# Side-chain substitutions in a nanobody against PurS

The surface this nanobody covers takes in a helix, a strand and nearby loops, with acidic side chains lying beside nonpolar patches and exposed backbone. It belongs to the phosphoribosylformylglycinamidine synthase subunit PurS from Bacteroidota. The binding calls here come from assessing predicted complexes, so structures and outcomes alike are computed rather than measured.

Target sequence: MKFIAHIDVMPLKELLDPQGKAVQAALKQLGLNQTEDVRIGKHIELTLESADASEARQIAEQACEQLLANPVMEYAHIQIVPAPDSQAS

Starting nanobody: QVQLVESGGGLVQAGDSLRLSCAASGLTSSIYGMGWFRQAPGREREFVASIRVYTGKTYGTDSVKGRFAISRDNAKNTMYLQMNSLKPEDTAVYYCAAVEGYLSPDYTFYWGQGTQVTVSS

Predicted starting complex, target first:
Amino acid sequence: MKFIAHIDVMPLKELLDPQGKAVQAALKQLGLNQTEDVRIGKHIELTLESADASEARQIAEQACEQLLANPVMEYAHIQIVPAPDSQAS
Amino acid sequence: QVQLVESGGGLVQAGDSLRLSCAASGLTSSIYGMGWFRQAPGREREFVASIRVYTGKTYGTDSVKGRFAISRDNAKNTMYLQMNSLKPEDTAVYYCAAVEGYLSPDYTFYWGQGTQVTVSS
Repeated sequence: MKFIAHIDVMPLKELLDPQGKAVQAALKQLGLNQTEDVRIGKHIELTLESADASEARQIAEQACEQLLANPVMEYAHIQIVPAPDSQAS
Repeated sequence: QVQLVESGGGLVQAGDSLRLSCAASGLTSSIYGMGWFRQAPGREREFVASIRVYTGKTYGTDSVKGRFAISRDNAKNTMYLQMNSLKPEDTAVYYCAAVEGYLSPDYTFYWGQGTQVTVSS
């Protein structure tokens, strides 16, 4: 059965986000002076095969642990949904 | 609770080596990463090196590659930072860090108290 893991990988709040700082500075140069903070991360869609959503989540967590997120610089938010073709559209 | 205690800092001369230790207690199975950060006066705290608890894979910032090595002794729950060929720009307070539950937005970040490293020219 196919699932999609939606994985948001974001810099930890405690750490500087240089990309966010650069974007914030650029927004202020464009006249958007009301912007106070910008945090930039990645959205990853991982299509995977598993028996159920619980197993799909475990696979996505292993992917983060081995590769997709650095545990001292980033956090992950993982959501599992059935893939459209597994629902027989 | 998770507690991190750094030791091994001191005053040294350029070119010297130091080994920092981070004694950890209260670690849970949800601690997936540990690392070292440093902060010089008037500057923001910056990443130095990290280790993935379960795989042992390490990362280091470019300015310390080839000079610093992070390691961990699982039996003692102690993480080390071996610092070789020290430069005056390495002068900073060095902090041990651990992150619990990073696979969730509700993670908890733990800092140690810091240990001072001063490198004279």

Numbering is sequential along each chain, with no antibody scheme applied. Every substitution is in the binder, and each variant is made from and compared with the running best, initially the starting nanobody.

## 1. Arg52 to Asn and Leu103 to Lys

The variant with Arg52 to Asn and Leu103 to Lys, modelled with the target, is seemingly a weaker binder. In CDR2, Arg52 hydrogen-bonds to the backbone of target Glu65 and Ala69, while Leu103 in CDR3 rests against the target helix at Glu61, Cys64 and Glu65. Asparagine shortens the reach and lysine adds charge to a packing position. Either could hurt, and the variant has no reliable pose to examine.

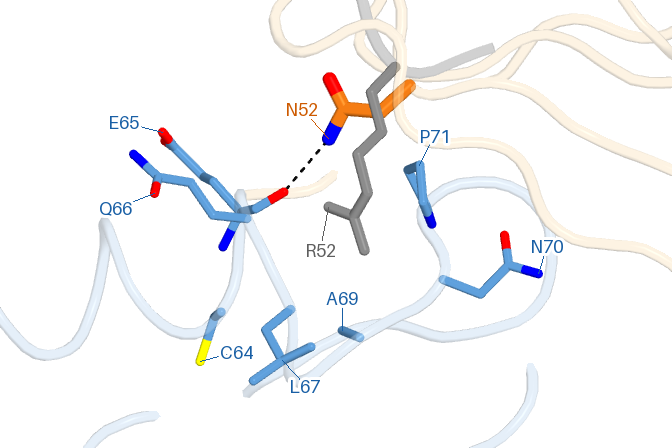
Arg52 to Asn near target Glu65, Ala69 and Pro71, with the old side chain gray, the new one orange and target residues blue. In every panel, a dashed line is a polar contact in that particular model; only those that persist from model to model count as bonds in the text.

## 2. Tyr32 to Trp and Phe109 to Tyr

For Tyr32 to Trp with Phe109 to Tyr, the predicted call is much reduced binding. Tyr32 in CDR1 touches and hydrogen-bonds to target Glu65, and Phe109 in CDR3 lies against target Leu12, Glu14 and Leu15. The pair enlarges one ring and puts a hydroxyl near leucines. No dependable pose emerges, and the two effects cannot be separated here.

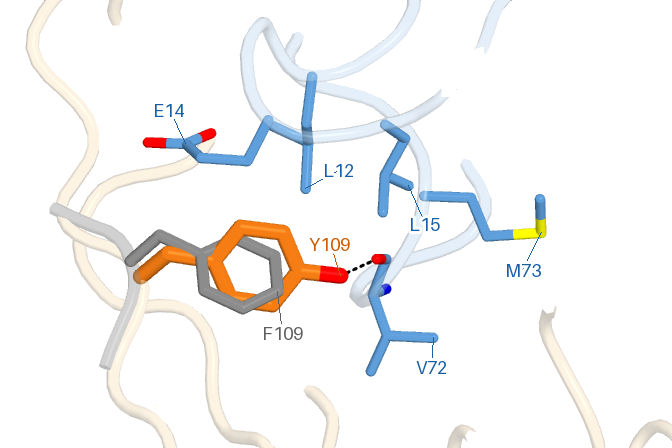
Phe109 to Tyr near target Leu12, Glu14 and Leu15.

## 3. Leu103 to Tyr

The Leu103 to Tyr variant, set against the running best, is predicted to bind more weakly. Leucine meets target Glu61, Cys64 and Glu65 with a compact aliphatic side chain. A long, rigid ring may fit that helix face less well, although the variant's placement is too uncertain to show how.

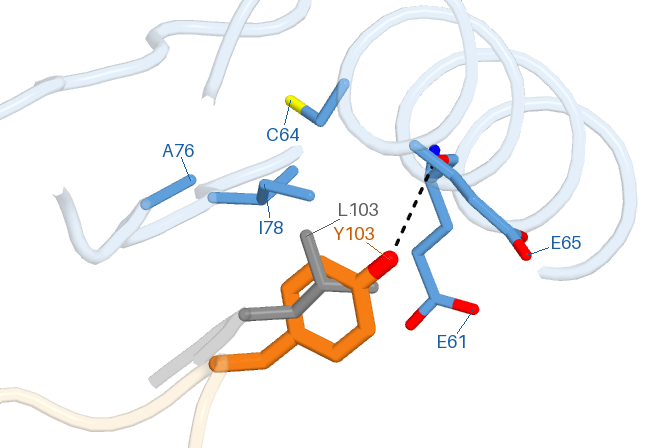
Leu103 to Tyr beside target Glu61, Cys64 and Glu65.

## 4. Tyr107 to His

With the running best as the baseline, Tyr107 to His lowers predicted affinity. This CDR3 tyrosine contacts target Leu12, Glu14 and Tyr75, and hydrogen-bonds to Glu14 and the Lys13 backbone. Histidine can also form hydrogen bonds, but is probably too short to reproduce this arrangement. Its pose is unresolved.

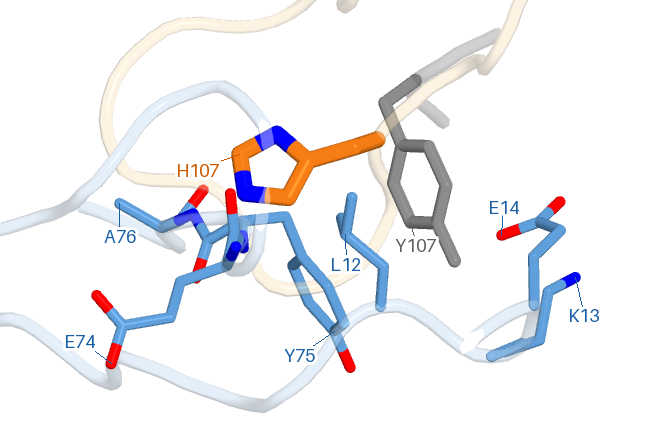
Tyr107 to His, overlaid on the earlier design's pose, near target Leu12, Lys13, Glu14 and Tyr75.

## 5. Tyr102 to Gln

Tyr102 to Gln registers a rise in predicted affinity. The CDR3 tyrosine lies against target Glu65, Ala69, Pro71 and Tyr75 and hydrogen-bonds to the backbone of Cys64 and Glu65. Glutamine instead touches Glu74 and bonds to the backbone of Asn70 and Glu74, keeping the main-chain link to target Ala76. Its flexible amide, both donor and acceptor, plausibly suits this exposed backbone.

Elsewhere, binder Arg52 gains backbone bonds to target Gln66 and Leu67, and target Val72 trades contact with binder Ser50 for Phe37. This variant becomes the running best.

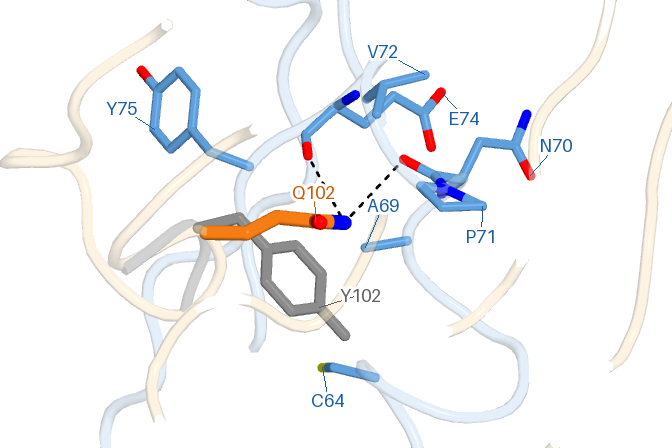
Tyr102 to Gln among target Cys64, Asn70, Pro71, Glu74 and Tyr75.

## 6. Ser104 to Thr

Modelled with the target, the Ser104 to Thr variant appears to be a far weaker binder. Ser104 in CDR3 pairs backbone to backbone with Ala76 on the target strand. Threonine keeps the hydroxyl, but its extra methyl may crowd the loop or alter its preferred shape. There is no trustworthy pose to check this against.

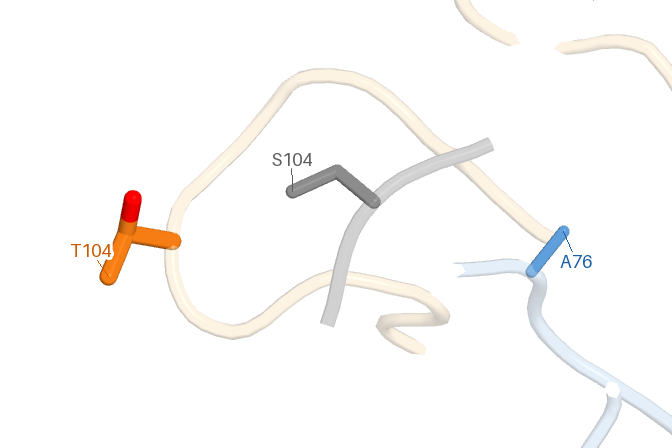
Ser104 to Thr, overlaid on the earlier design's pose, beside target Ala76.

## 7. Tyr32 to Trp

The prediction for Tyr32 to Trp is sharply reduced binding, with no well-defined pose. In the running best, Tyr32 leans on target Glu65, and the broader indole may not fit there. This substitution could be enough to explain variant 2, which leaves the effect of Phe109 to Tyr unknown.

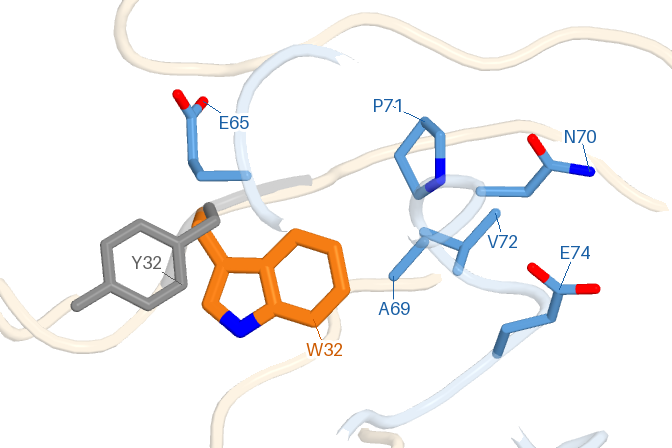
Tyr32 to Trp, overlaid on the earlier design's pose, near target Glu65, Ala69 and Pro71.

## 8. Ser50 to Gln and Tyr107 to Phe

Against the running best, the variant with Ser50 to Gln and Tyr107 to Phe is expected to bind far more weakly. Ser50 in CDR2 sits against target Pro71, where glutamine would need more room. Phenylalanine lacks the hydroxyl with which Tyr107 probably bonds to target Lys13 and Glu14. The complex cannot be placed with confidence, and either change could be responsible.

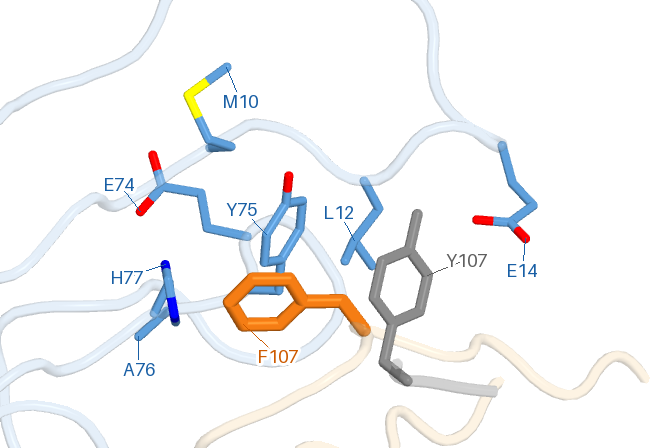
Tyr107 to Phe, overlaid on the earlier design's pose, near target Leu12, Glu14 and Tyr75.

## 9. Tyr54 to Phe

Tyr54 to Phe keeps predicted affinity at about the baseline. Both rings touch target Glu65 from CDR2, and neither hydrogen-bonds to it, so this hydroxyl seems dispensable. The running best keeps its tyrosine.

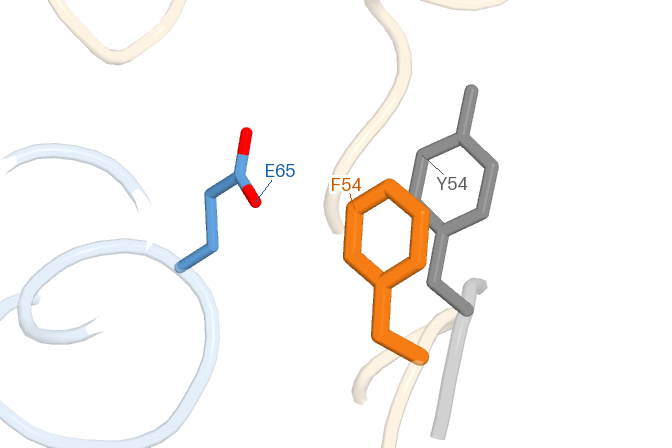
Tyr54 to Phe beside target Glu65.

## 10. Phe109 to Met

Phe109 to Met moves predicted affinity up. Methionine meets the same target residues, Leu12, Glu14 and Leu15, and its flexible nonpolar chain may conform to them better than a rigid ring. Binder Ser50 regains target Val72, while binder Gln102 shifts its packing from target Glu74 to Pro71. The running best now carries Gln102 and Met109.

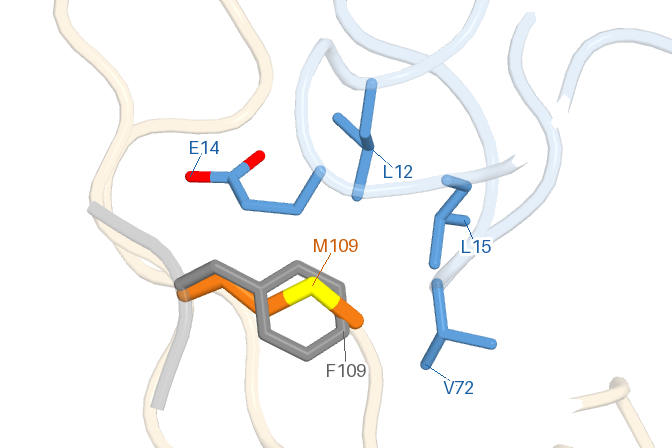
Phe109 to Met against target Leu12, Glu14 and Leu15.

## 11. Tyr107 to Phe

In the modelled complex, the Tyr107 to Phe variant looks like a much weaker binder. Only the hydroxyl is removed, yet no convincing pose remains. The tyrosine's hydrogen bonds to target Glu14 and the Lys13 backbone therefore seem central, and their loss could account for variant 8. Taken with histidine, this suggests the site needs both a polar tip and the length to deliver it.

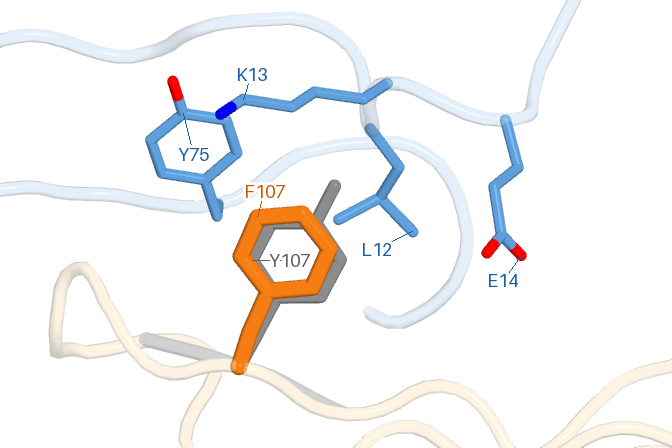
Tyr107 to Phe near target Leu12, Lys13, Glu14 and Tyr75.

## 12. Arg52 to Asp

For Arg52 to Asp, the computed call is greatly reduced binding. Here arginine hydrogen-bonds to the backbone of target Glu65, Leu67 and Ala69 and also brushes Gln66 and Pro71. Aspartate is short, cannot donate to backbone carbonyls and brings negative charge toward Glu65. Its pose is uncertain, but lost reach would fit the earlier asparagine variant too.

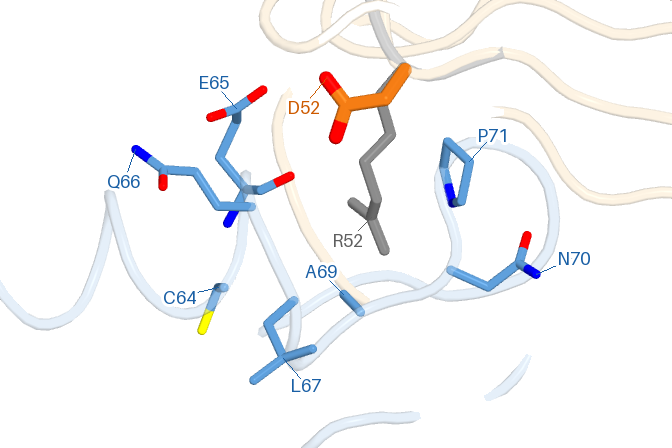
Arg52 to Asp, overlaid on the earlier design's pose, near target Glu65, Gln66, Leu67 and Ala69.

## 13. Met34 to Tyr

Compared with the running best, the Met34 to Tyr variant is predicted to be a roughly equivalent binder. Either CDR1 side chain only grazes target Val72, so the position seems marginal to the interface. Binder Ser50 loses its contact with Val72 at no evident cost. Met34 stays.

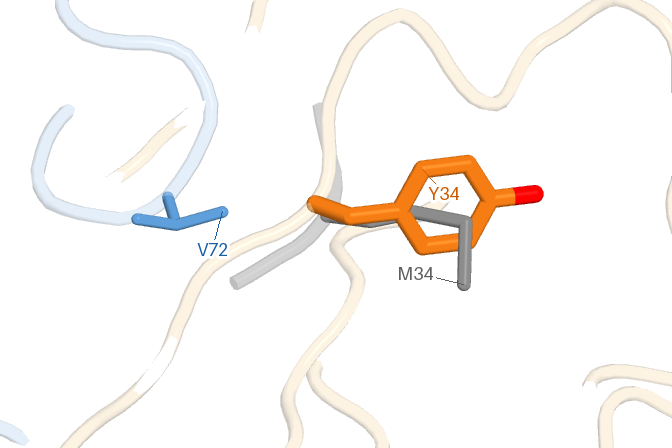
Met34 to Tyr near target Val72.

## 14. Leu103 to Tyr

From the current baseline, Leu103 to Tyr lowers predicted affinity, as it did in variant 3. This time there is a pose. Tyrosine keeps leucine's contacts with target Glu61 and Cys64, and adds contact with Glu65 and a hydrogen bond to its backbone. Binder Arg52 gains a bond to the target Cys64 backbone, while binder Gln102 loses target Pro71. The added contacts do not explain the decline; the ring may unsettle its neighbours.

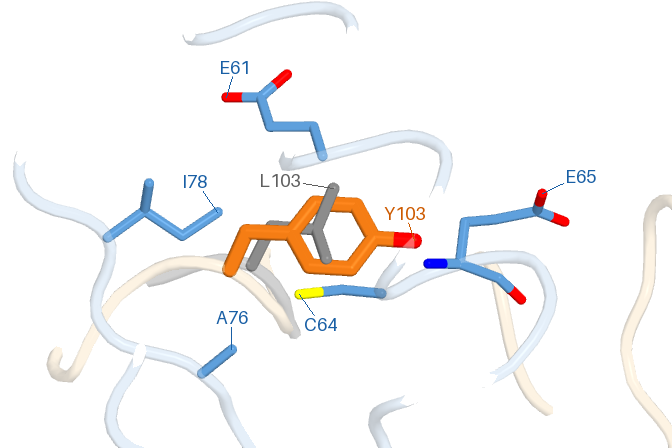
Leu103 to Tyr against target Glu61, Cys64 and Glu65.

## 15. Thr55 to Ser and Lys57 to Val

Thr55 to Ser with Lys57 to Val registers an increase in predicted affinity. In CDR2, Thr55 touches target Gln66, but serine makes no lasting contact, and neither does lysine or valine at position 57. Binder Leu103 picks up target Glu65, and binder Tyr59 leaves target Pro71. The contacts give no clear explanation, and neither substitution can be credited alone. Both join the running best.

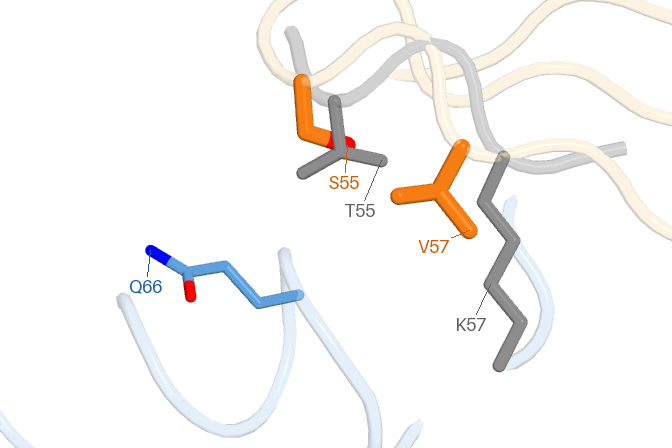
Thr55 to Ser and Lys57 to Val, shown with target Gln66.

## 16. Ser104 to Thr

Modelled on this newer background, the Ser104 to Thr variant is seemingly a weaker binder, though the drop is smaller than in variant 6. The main-chain bond to target Ala76 survives, while binder Ser50 loses target Val72. Both results suggest that branching is unwelcome here, though the contacts do not show why.

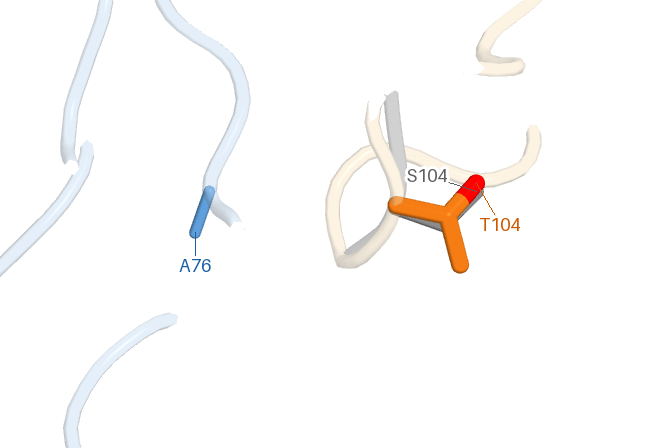
Ser104 to Thr beside target Ala76.

## 17. Met109 to Phe

The predicted call for Met109 to Phe is reduced binding. Restoring the ring leaves contacts with target Leu12, Glu14 and Leu15 in place. The reversal agrees with variant 10 and suggests that how the side chain fits matters even when its partners are unchanged.

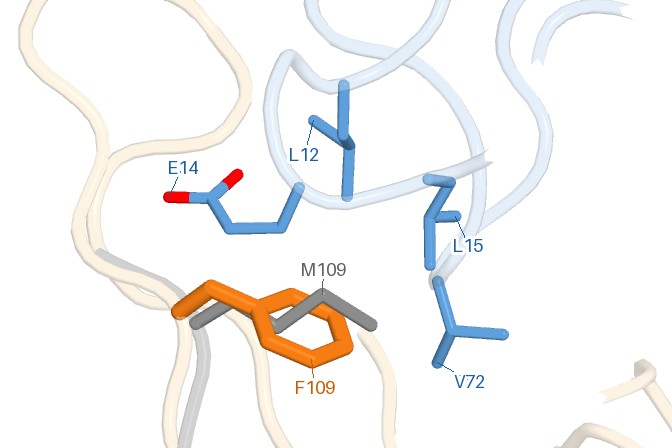
Met109 to Phe against target Leu12, Glu14 and Leu15.

## 18. Pro105 to His

Set against the running best, the Pro105 to His variant is a weaker binder in the prediction. This CDR3 proline rests on Tyr75 and His77 of the target strand, whereas histidine keeps only Tyr75. Binder Leu103 also loses target Glu65. Proline probably supplies both a compact surface and a restraint on the loop, so it stays.

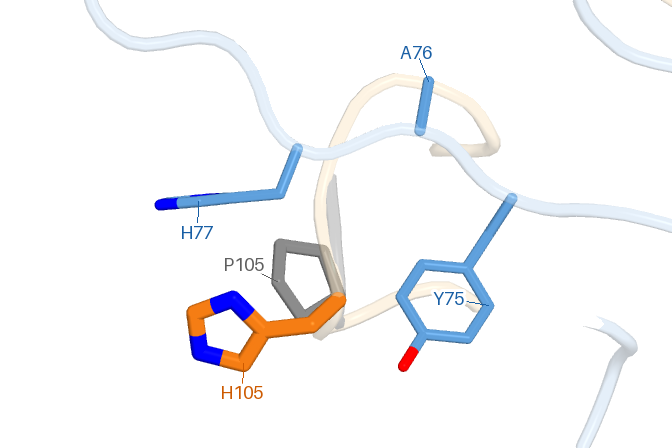
Pro105 to His beside target Tyr75, Ala76 and His77.

## The resulting design

The overall best is variant 15, which carries Tyr102 to Gln, Phe109 to Met, Thr55 to Ser and Lys57 to Val. It is predicted to bind far better than the starting nanobody, and its modelled interface is moderately confident.

Final sequence: QVQLVESGGGLVQAGDSLRLSCAASGLTSSIYGMGWFRQAPGREREFVASIRVYSGVTYGTDSVKGRFAISRDNAKNTMYLQMNSLKPEDTAVYYCAAVEGQLSPDYTMYWGQGTQVTVSS

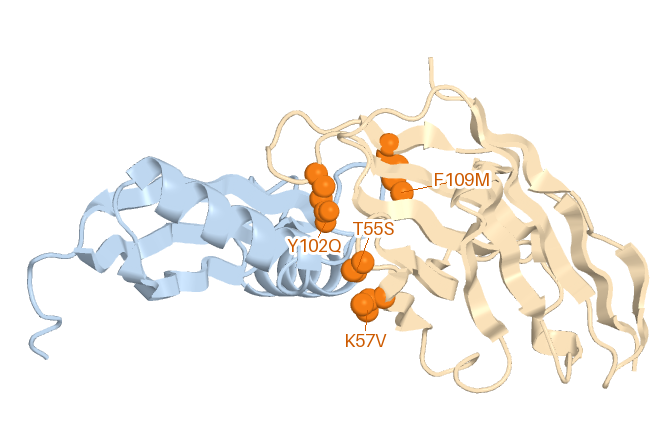
The whole final complex, with the target pale blue, the binder pale orange and side chains that differ from the start as orange spheres.

## What this target wants from a binder

The predictions favor a binder that satisfies exposed target backbone and covers the nonpolar surface beside it. Binder Arg52 supplies a long donor for the backbone of target Glu65, Gln66 and Ala69, and Gln102 a flexible amide for that of Asn70 and Glu74. Binder Tyr107 appears to need both its length and its hydroxyl to engage target Lys13 and Glu14. Along the target strand, the models prefer small, unbranched Ser104 pairing with Ala76, followed by Pro105 against Tyr75 and His77.

For packing, they favor aliphatic side chains at binder positions 103 and 109: leucine on the target helix and methionine against Leu12 and Leu15. Framework residues Phe37, Glu44, Phe47 and Trp111 extend coverage over target Leu15, Leu16, Val72 and Met73, but are untested. Binder Ser55 and Val57 are supported only as a pair, while positions 34 and 54 tolerate the substitutions tried.

The predictions argue against tryptophan at binder position 32, aspartate at 52, tyrosine at 102 or 103, threonine at 104, histidine at 105, histidine or phenylalanine at 107, and phenylalanine at 109.